# Antibody substitutions against a DUF1893 domain-containing protein

Our target was a DUF1893 domain-containing protein from unclassified Chloroflexota: MSDLELAKQTLRADSLAFAIAKDGVVLRTGTRDGIGELIEALDELGVAARGASLADKIVGKAVAMVARRAGIRAVYSPLASAAARDALALDHISLDCDRLVPLILNKRNDGPCPMERLTMPISNSDEAVAALREFIRPKA

We began with this antibody Fv, its heavy chain (HC) and light chain (LC) each numbered sequentially: VH: QVQLVQSGAEVKKPGSSVKVSCKASGYTFTYFIISWVRQAPGQGLEWIGGIDPYDDETNYNAKFQGRVTITVDKSTTTAYMELSSLRSEDTAVYFCARQTPNDDVAGLDVWGQGTTVTVSS VL: DIQMTQSPSSLSASVGDRVTITCKASQSSSKPVAWYQQKPGKAPKFLIYADDKRVSGVPDRFSGSGSGTDFTLTISSLQPEDFATYFCQQDYNDLLTFGQGTKLEIK

A model of the two together, with the target as the first chain:
């Protein structure tokens, strides 16, 4: 069983948002919506995430840029956007998805979701992850 | 620095309307929701509604549906809350507050200073 | 609709005490709970986000915990400046709901 298939099977367990697998073991899982828990998991893994496989329930460009920055090798998602596919392709990261859509849409289905909106103009993964960290960090 | 600055205090008669402004600065206005929250004297916090300036999508507390209109002016980075058919029970401090539209924070991180609206005959 | 039931509604405690404030949601939400501190005559201050994360500048004596429908805010060693009213808040289908508040008085 490949690391990607292990991550995919783990994701299909109830209530998971993502699973990260490498060398035949699950390294991290998460359950929260949003991108913050994924960023934390990859930060905690550090270099151990290089060459890992990621399964995530929704892969838009934000997830793609985080995966690129972390050195992920392969991605699975039930739902992915063309923007995510194109971003992953720049670093030769394989994508396996059940559905491919032009964009991850907002709740009204009439425009891009907030993280697609934020990452659409950004091509550099370091810049994209920096923008995402600021976007999810409260001010006060 | 992120700031929300609200318009000044209002004294209104029952049956009239009030429109409170909230000028945002220090961030990209279309990236964050503006929510409105009120607090009657001695009471807790009550969410009125919010608006996403990216697409003008609004959500309202059902209690205020039909009496409240929340709008934005992107060119001045200003949000507005208008409450009509005012009653004495609407006497409160009205706050605007900034909210990220994603699930990671799910809170109101920057608040305006508040606008006192007094409804009396 | 989510209703947030906060307890206790008021609390008196001494400097140095450990205090715990609880919130119970009527329904589970996939979105996290936030906590706010409000001093008289001031806007609320964002204190805890994502159930258990402190906003920058919040002292480490404040901690949040919980999941599902049950959430707590703990102050591990009460200080005089912690006299305030505390609110929890949850987001359910983009409708925000606050708890009724807990007024914390210092003896």
């Amino acid at each position: 069983m490949s690391d990607l298939e292990l991550a995919k099977q783990t994701l299909r367990a109830d209530s998971l948002a993502f699973a990260i697998a490498k060398d035949g073991v699950v390294l991290r899982t998460g359950t929260r919506d949003g991108i913050g828990e994924l960023i934390e998991a990859l930060d905690e893994l550090g270099v151990a995430a290089r060459g890992a496989s990621l399964a995530d329930k929704i892969v838009g460009k934000a997830v793609a840029m985080v995966a690129r920055r972390a050195g992920i090798r392969a991605v699975y998602s039930p739902l992915a956007s063309a923007a995510a596919r194109d971003a992953l392709a720049l670093d030769h990261i394989s994508l396996d998805c059940d559905r491919l859509v032009p964009l991850i849409l907002n709740k009204r289905n009439d425009g891009p979701c907030p993280m697609e909106r934020l990452t659409m103009p950004i091509s550099n993964s370091d810049e994209a992850v920096a923008a995402l960290r600021e976007f999810i960090r409260p001010k006060a | 620095q992120v700031q929300l600055v609200q318009s000044g205090a209002e004294v209104k008669k029952p049956g009239s309307s009030v429109k409170v402004s909230c000028k945002a600065s220090g961030y990209t206005f279309t990236y964050f929701i503006i929510s409105w929250v009120r607090q009657a004297p001695g009471q807790g916090l009550e969410w009125i509604g919010g608006i996403d300036p990216y697409d003008d999508e609004t959500n309202y507390n059902a209690k205020f549906q039909g009496r409240v209109t929340i709008t934005v002016d992107k060119s001045t980075t200003t949000a507005y809350m208008e409450l009509s058919s005012l009653r004495s029970e609407d006497t409160a401090v009205y706050f605007c507050a900034r909210q990220t539209p994603n699930d990671d924070v799910a809170g109101l991180d920057v608040w305006g200073q508040g606008t006192t609206v007094t409804v009396s005959s | 609709d989510i209703q947030m039931t906060q307890s206790p509604s008021s609390l008196s405690a001494s400097v140095g005490d450990r205090v715990t404030i609880t919130c119970k949601a009527s329904q589970s939400s996939s979105k996290p709970v936030a906590w706010y501190q409000q001093k008289p005559g001031k806007a609320p201050k964002f204190l805890i986000y994502a159930d258990d994360k402190r906003v920058s500048g919040v002292p480490d004596r404040f901690s949040g915990s919980g999941s599902g429908t049950d959430f707590t805010l703990t102050i591990s060693s009460l200080q005089p400046e912690d006299f305030a009213t505390y609110f929890c808040q949850q987001d359910y289908n983009d409708l925000l709901t606050f708890g009724q508040g807990t007024k914390l008085e210092i003896k």

All the structures and binding effects that follow were computed by a prediction model, and none was measured at the bench.

## HC D104L

The first design carried HC D104L, and its predicted affinity fell far below that of the starting antibody, our current lead. HC Asp104 had nestled against target Gly34 and Ile136 and hydrogen-bonded to the backbone of Ile35 and Gly36, where a loop enters a helix. Leucine's side chain cannot make those bonds, which may explain why no reliable binding arrangement emerged.

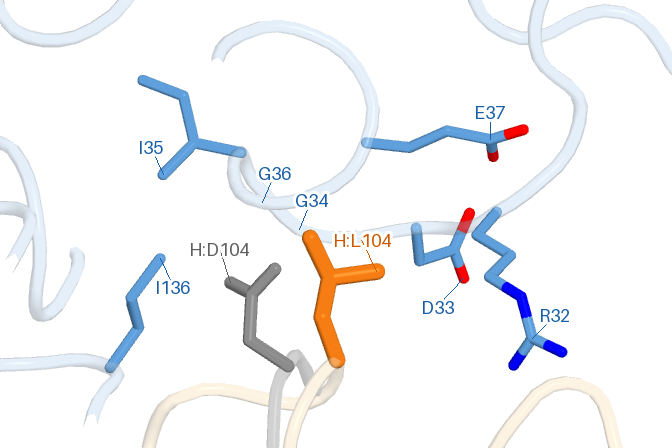
HC D104L overlaid on the earlier pose, with the old side chain gray, the new one orange, and target residues, including Ile35 and Gly36, blue. Each close-up shows one of several predicted models, with close polar atoms joined by dashes; the discussion ignores those that don't recur across predictions.

## LC D94K

In terms of predicted binding, LC D94K made the antibody far inferior to the current lead. LC Asp94 had formed a salt bridge with target Lys107. The new complex was too uncertain to inspect, but reversing the charge plausibly turned attraction into repulsion.

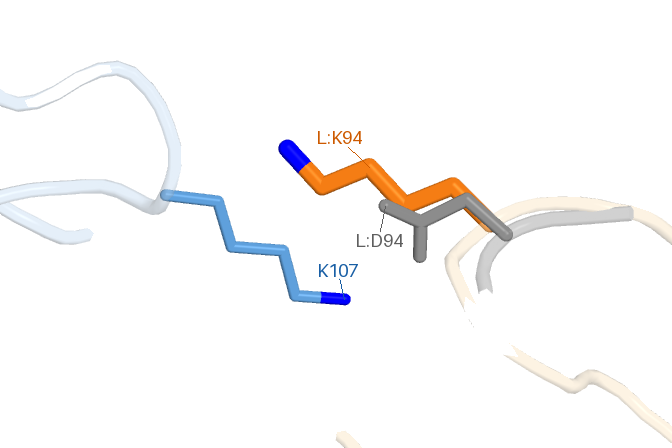
LC D94K overlaid on the earlier pose, beside target Lys107.

## LC K53H and LC D94E

With LC K53H and LC D94E, the model suggested much less avid binding. LC Lys53 had paired with target Glu40, and LC Asp94 with target Lys107. Histidine is mostly uncharged, while glutamate keeps aspartate's charge but extends its reach. Lacking a dependable structure, we could not pin the loss on either substitution.

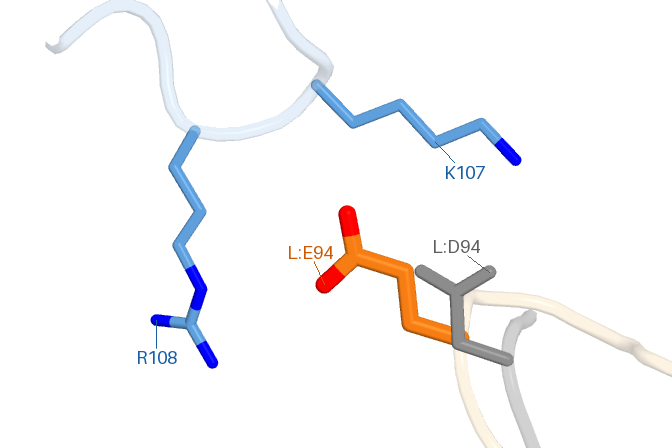
LC D94E with target Lys107 and Arg108.

## HC P101W and LC K53N

With HC P101W and LC K53N, the antibody was expected to bind far less tightly. HC Pro101 had rested on target Pro114 and Phe135, where tryptophan might be too bulky, and asparagine lacked the charge to pair with target Glu40. Either could have mattered, and the model offered no trustworthy placement.

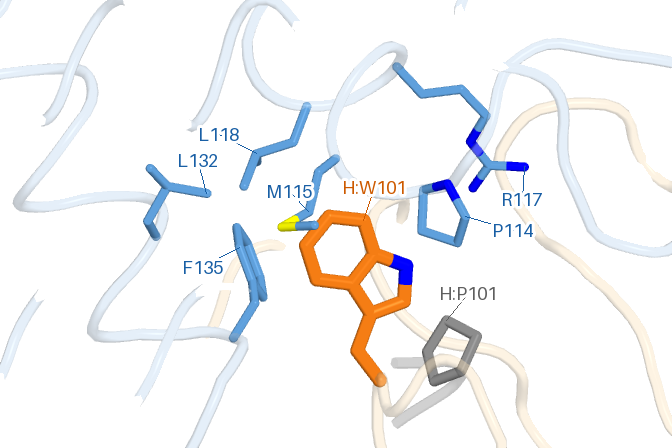
HC P101W among target Pro114, Leu118 and Phe135.

## HC F32Y

We swapped in HC F32Y and ended up with a much stronger predicted binder, which became the current lead. Tyrosine adds a hydroxyl to phenylalanine's ring, and both lay against Phe135 on a target helix. Meanwhile, the backbone of HC Thr30 lost its hydrogen bond to target Arg117. These contacts did not explain the gain.

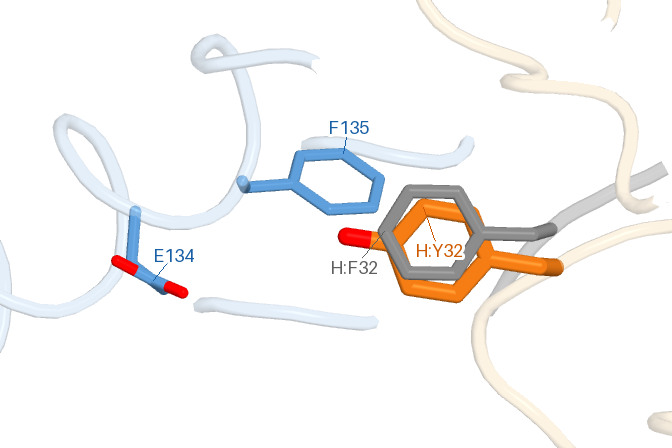
HC F32Y beside target Glu134 and Phe135.

## HC Y54R and HC D104L

Under HC Y54R and HC D104L, computed affinity moved sharply downward from the current lead, and the complex became uncertain. HC Tyr54 had leaned on target Arg117, which an arginine might repel. Leucine again removed the group that bonded to the target backbone, a substitution already damaging alone, so the arginine's share remained unknown.

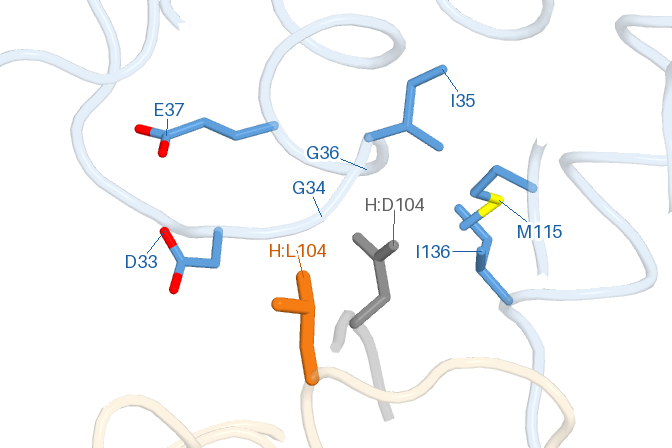
HC D104L overlaid on the earlier pose, near target Gly34, Ile35 and Gly36.

## HC E57I

This design carried HC E57I, and its predicted affinity roughly matched the current lead's. HC Glu57 had touched target Arg108 while sitting near the negatively charged Asp110; isoleucine only grazed them. Perhaps losing a contact offset relieving a repulsion, or the position simply contributed little. The glutamate stayed.

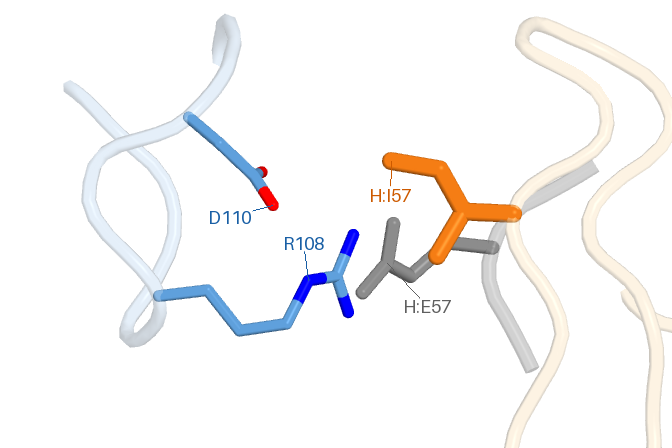
HC E57I with target Arg108 and Asp110.

## HC D104L and HC D109Q

For modelled binding, HC D104L with HC D109Q left the antibody far behind the current lead, without a credible complex. HC Asp109 had contacted target Pro138 and hydrogen-bonded to the backbone of Lys139. The pair may therefore have disturbed backbone recognition at separate sites, although leucine alone could have accounted for the drop.

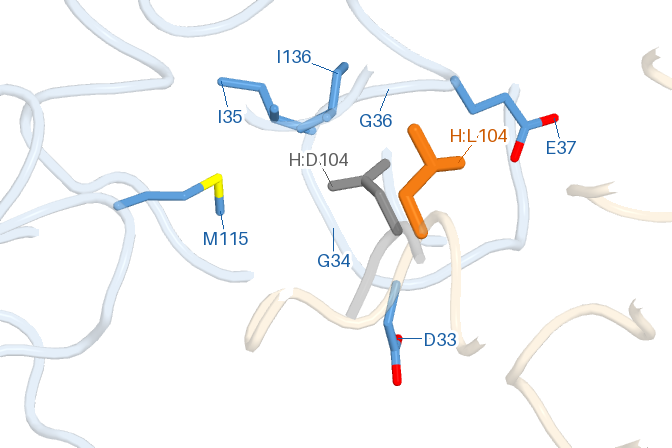
HC D104L near target Ile35, Gly36 and Ile136.

## HC D103R

With HC D103R, the prediction pointed to far less avid binding. HC Asp103 had sat against target Asp33, acid beside acid, so you might have expected arginine to help. But that aspartate also formed a salt bridge with target Lys107. Losing this pairing, or adding bulk, could have outweighed any relief, though the resulting structure was too doubtful to tell.

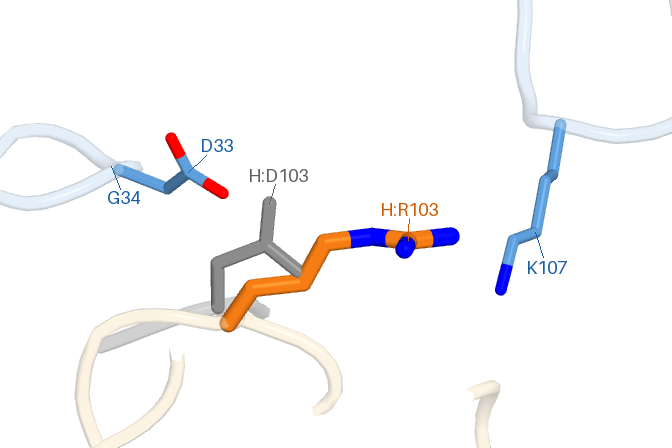
HC D103R with target Asp33, Gly34 and Lys107.

## HC N102D

With HC N102D, the antibody was expected to bind less tightly than the current lead. HC Asn102 had touched target Met115 and Phe135, hydrogen-bonding to the latter's backbone. Aspartate bonded instead to the backbone of target Ile35 and Gly36.

Other contacts shifted too: HC Tyr32 gained a hydrogen bond to the target's Phe135 backbone, but HC Asp52 lost its salt bridge to target Arg117, and HC Pro101 left target Pro114. Replacing a hydrogen-bond donor with an acceptor apparently favored a poorer arrangement.

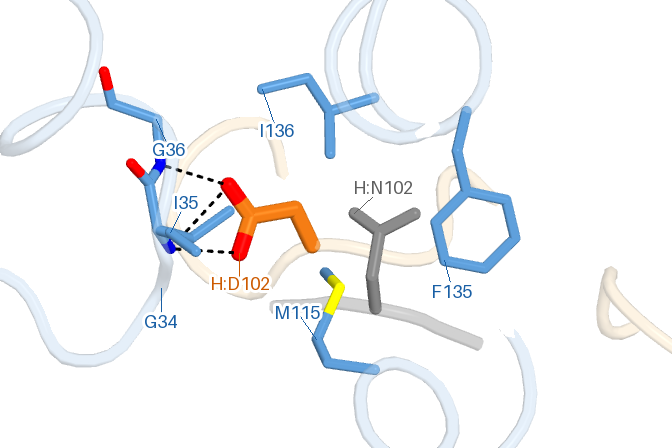
HC N102D among target Ile35, Gly36, Met115 and Phe135.

## HC D104E

Swapping in HC D104E gave us a weaker predicted binder than the current lead. Glutamate kept the hydrogen bonds to target Ile35 and Gly36, but no longer packed against Ile35. Although some contacts returned elsewhere, HC Asn102 lost its bond to target Phe135. The extra methylene probably nudged the binding loop out of its preferred fit.

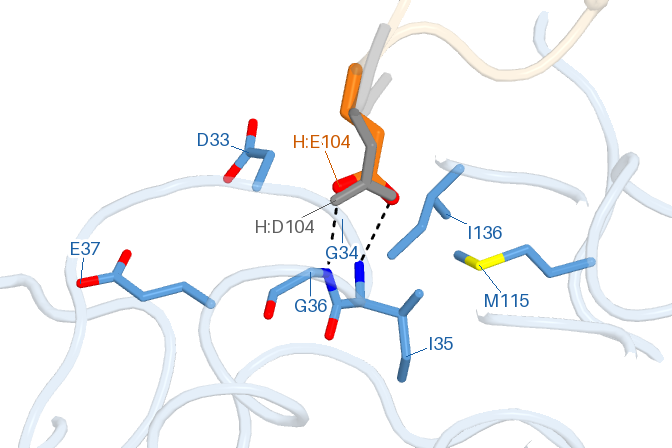
HC D104E near target Gly34, Ile35 and Gly36.

## HC D109E

Under HC D109E, modelled affinity dropped steeply. Glutamate still touched target Pro138, but the hydrogen bond to the Lys139 backbone disappeared, as did HC Val2's contact with that lysine. With the charge unchanged, side-chain length was the likely cause.

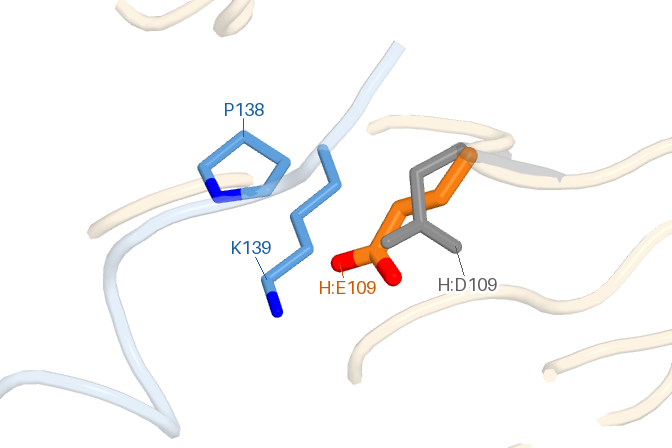
HC D109E beside target Pro138 and Lys139.

## HC D104T

The design with HC D104T had a predicted affinity far below the current lead's, and no convincing bound structure. Threonine is polar, but also neutral and branched, and presumably could not reproduce aspartate's hold on the backbone of target Ile35 and Gly36.

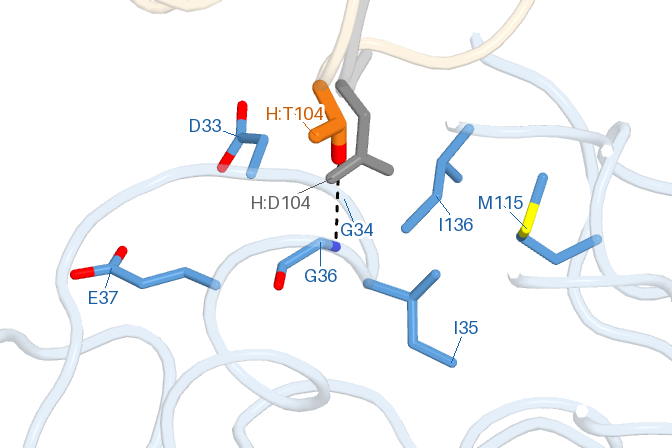
HC D104T near target Ile35, Gly36 and Ile136.

## LC K31E and LC K53R

In terms of predicted binding, LC K31E with LC K53R made the antibody superior to the current lead, and both were kept. LC Lys31 had faced the like charge of target Lys107; glutamate formed a salt bridge there. LC Arg53, like the lysine before it, paired with target Glu40 while remaining near the positive Arg32. The charge reversal offered the more obvious explanation, but neither substitution was tested alone.

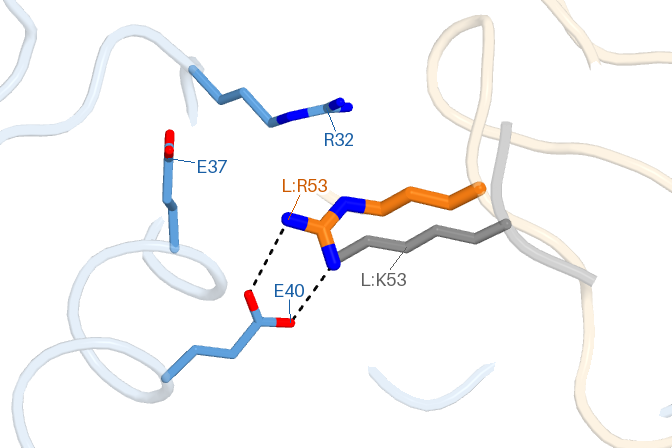
LC K53R with target Arg32, Glu37 and Glu40.

## What the target wanted

The best design combined HC F32Y, LC K31E and LC K53R, and was predicted to bind far better than the start, with a confidently modelled interface: VH: QVQLVQSGAEVKKPGSSVKVSCKASGYTFTYYIISWVRQAPGQGLEWIGGIDPYDDETNYNAKFQGRVTITVDKSTTTAYMELSSLRSEDTAVYFCARQTPNDDVAGLDVWGQGTTVTVSS VL: DIQMTQSPSSLSASVGDRVTITCKASQSSSEPVAWYQQKPGKAPKFLIYADDRRVSGVPDRFSGSGSGTDFTLTISSLQPEDFATYFCQQDYNDLLTFGQGTKLEIK

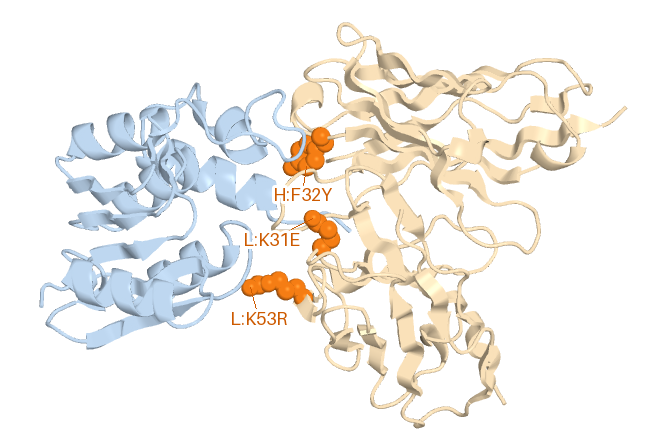
The whole final complex, with the target pale blue, the binder pale orange, and side chains differing from the start as orange spheres.

The predictions favored short acids that hydrogen-bonded to the target's backbone: HC Asp104 at Ile35 and Gly36, and HC Asp109 at Lys139. Around target Phe135, they preferred tyrosine at HC 32 and neutral asparagine at HC 102, with HC Pro101 packed alongside.

They also favored complementary charges. In the best design, LC Glu31 and HC Asp103 paired with target Lys107, LC Asp94 with target Arg108, and LC Arg53 with target Glu40. HC 57, by contrast, tolerated isoleucine.

They argued against leucine or threonine at HC 104, a positive residue at HC 103 or LC 94, and an acid at HC 102. Even lengthening aspartate to glutamate at HC 104 or 109 cost predicted affinity, suggesting that the right charge also needed the right reach.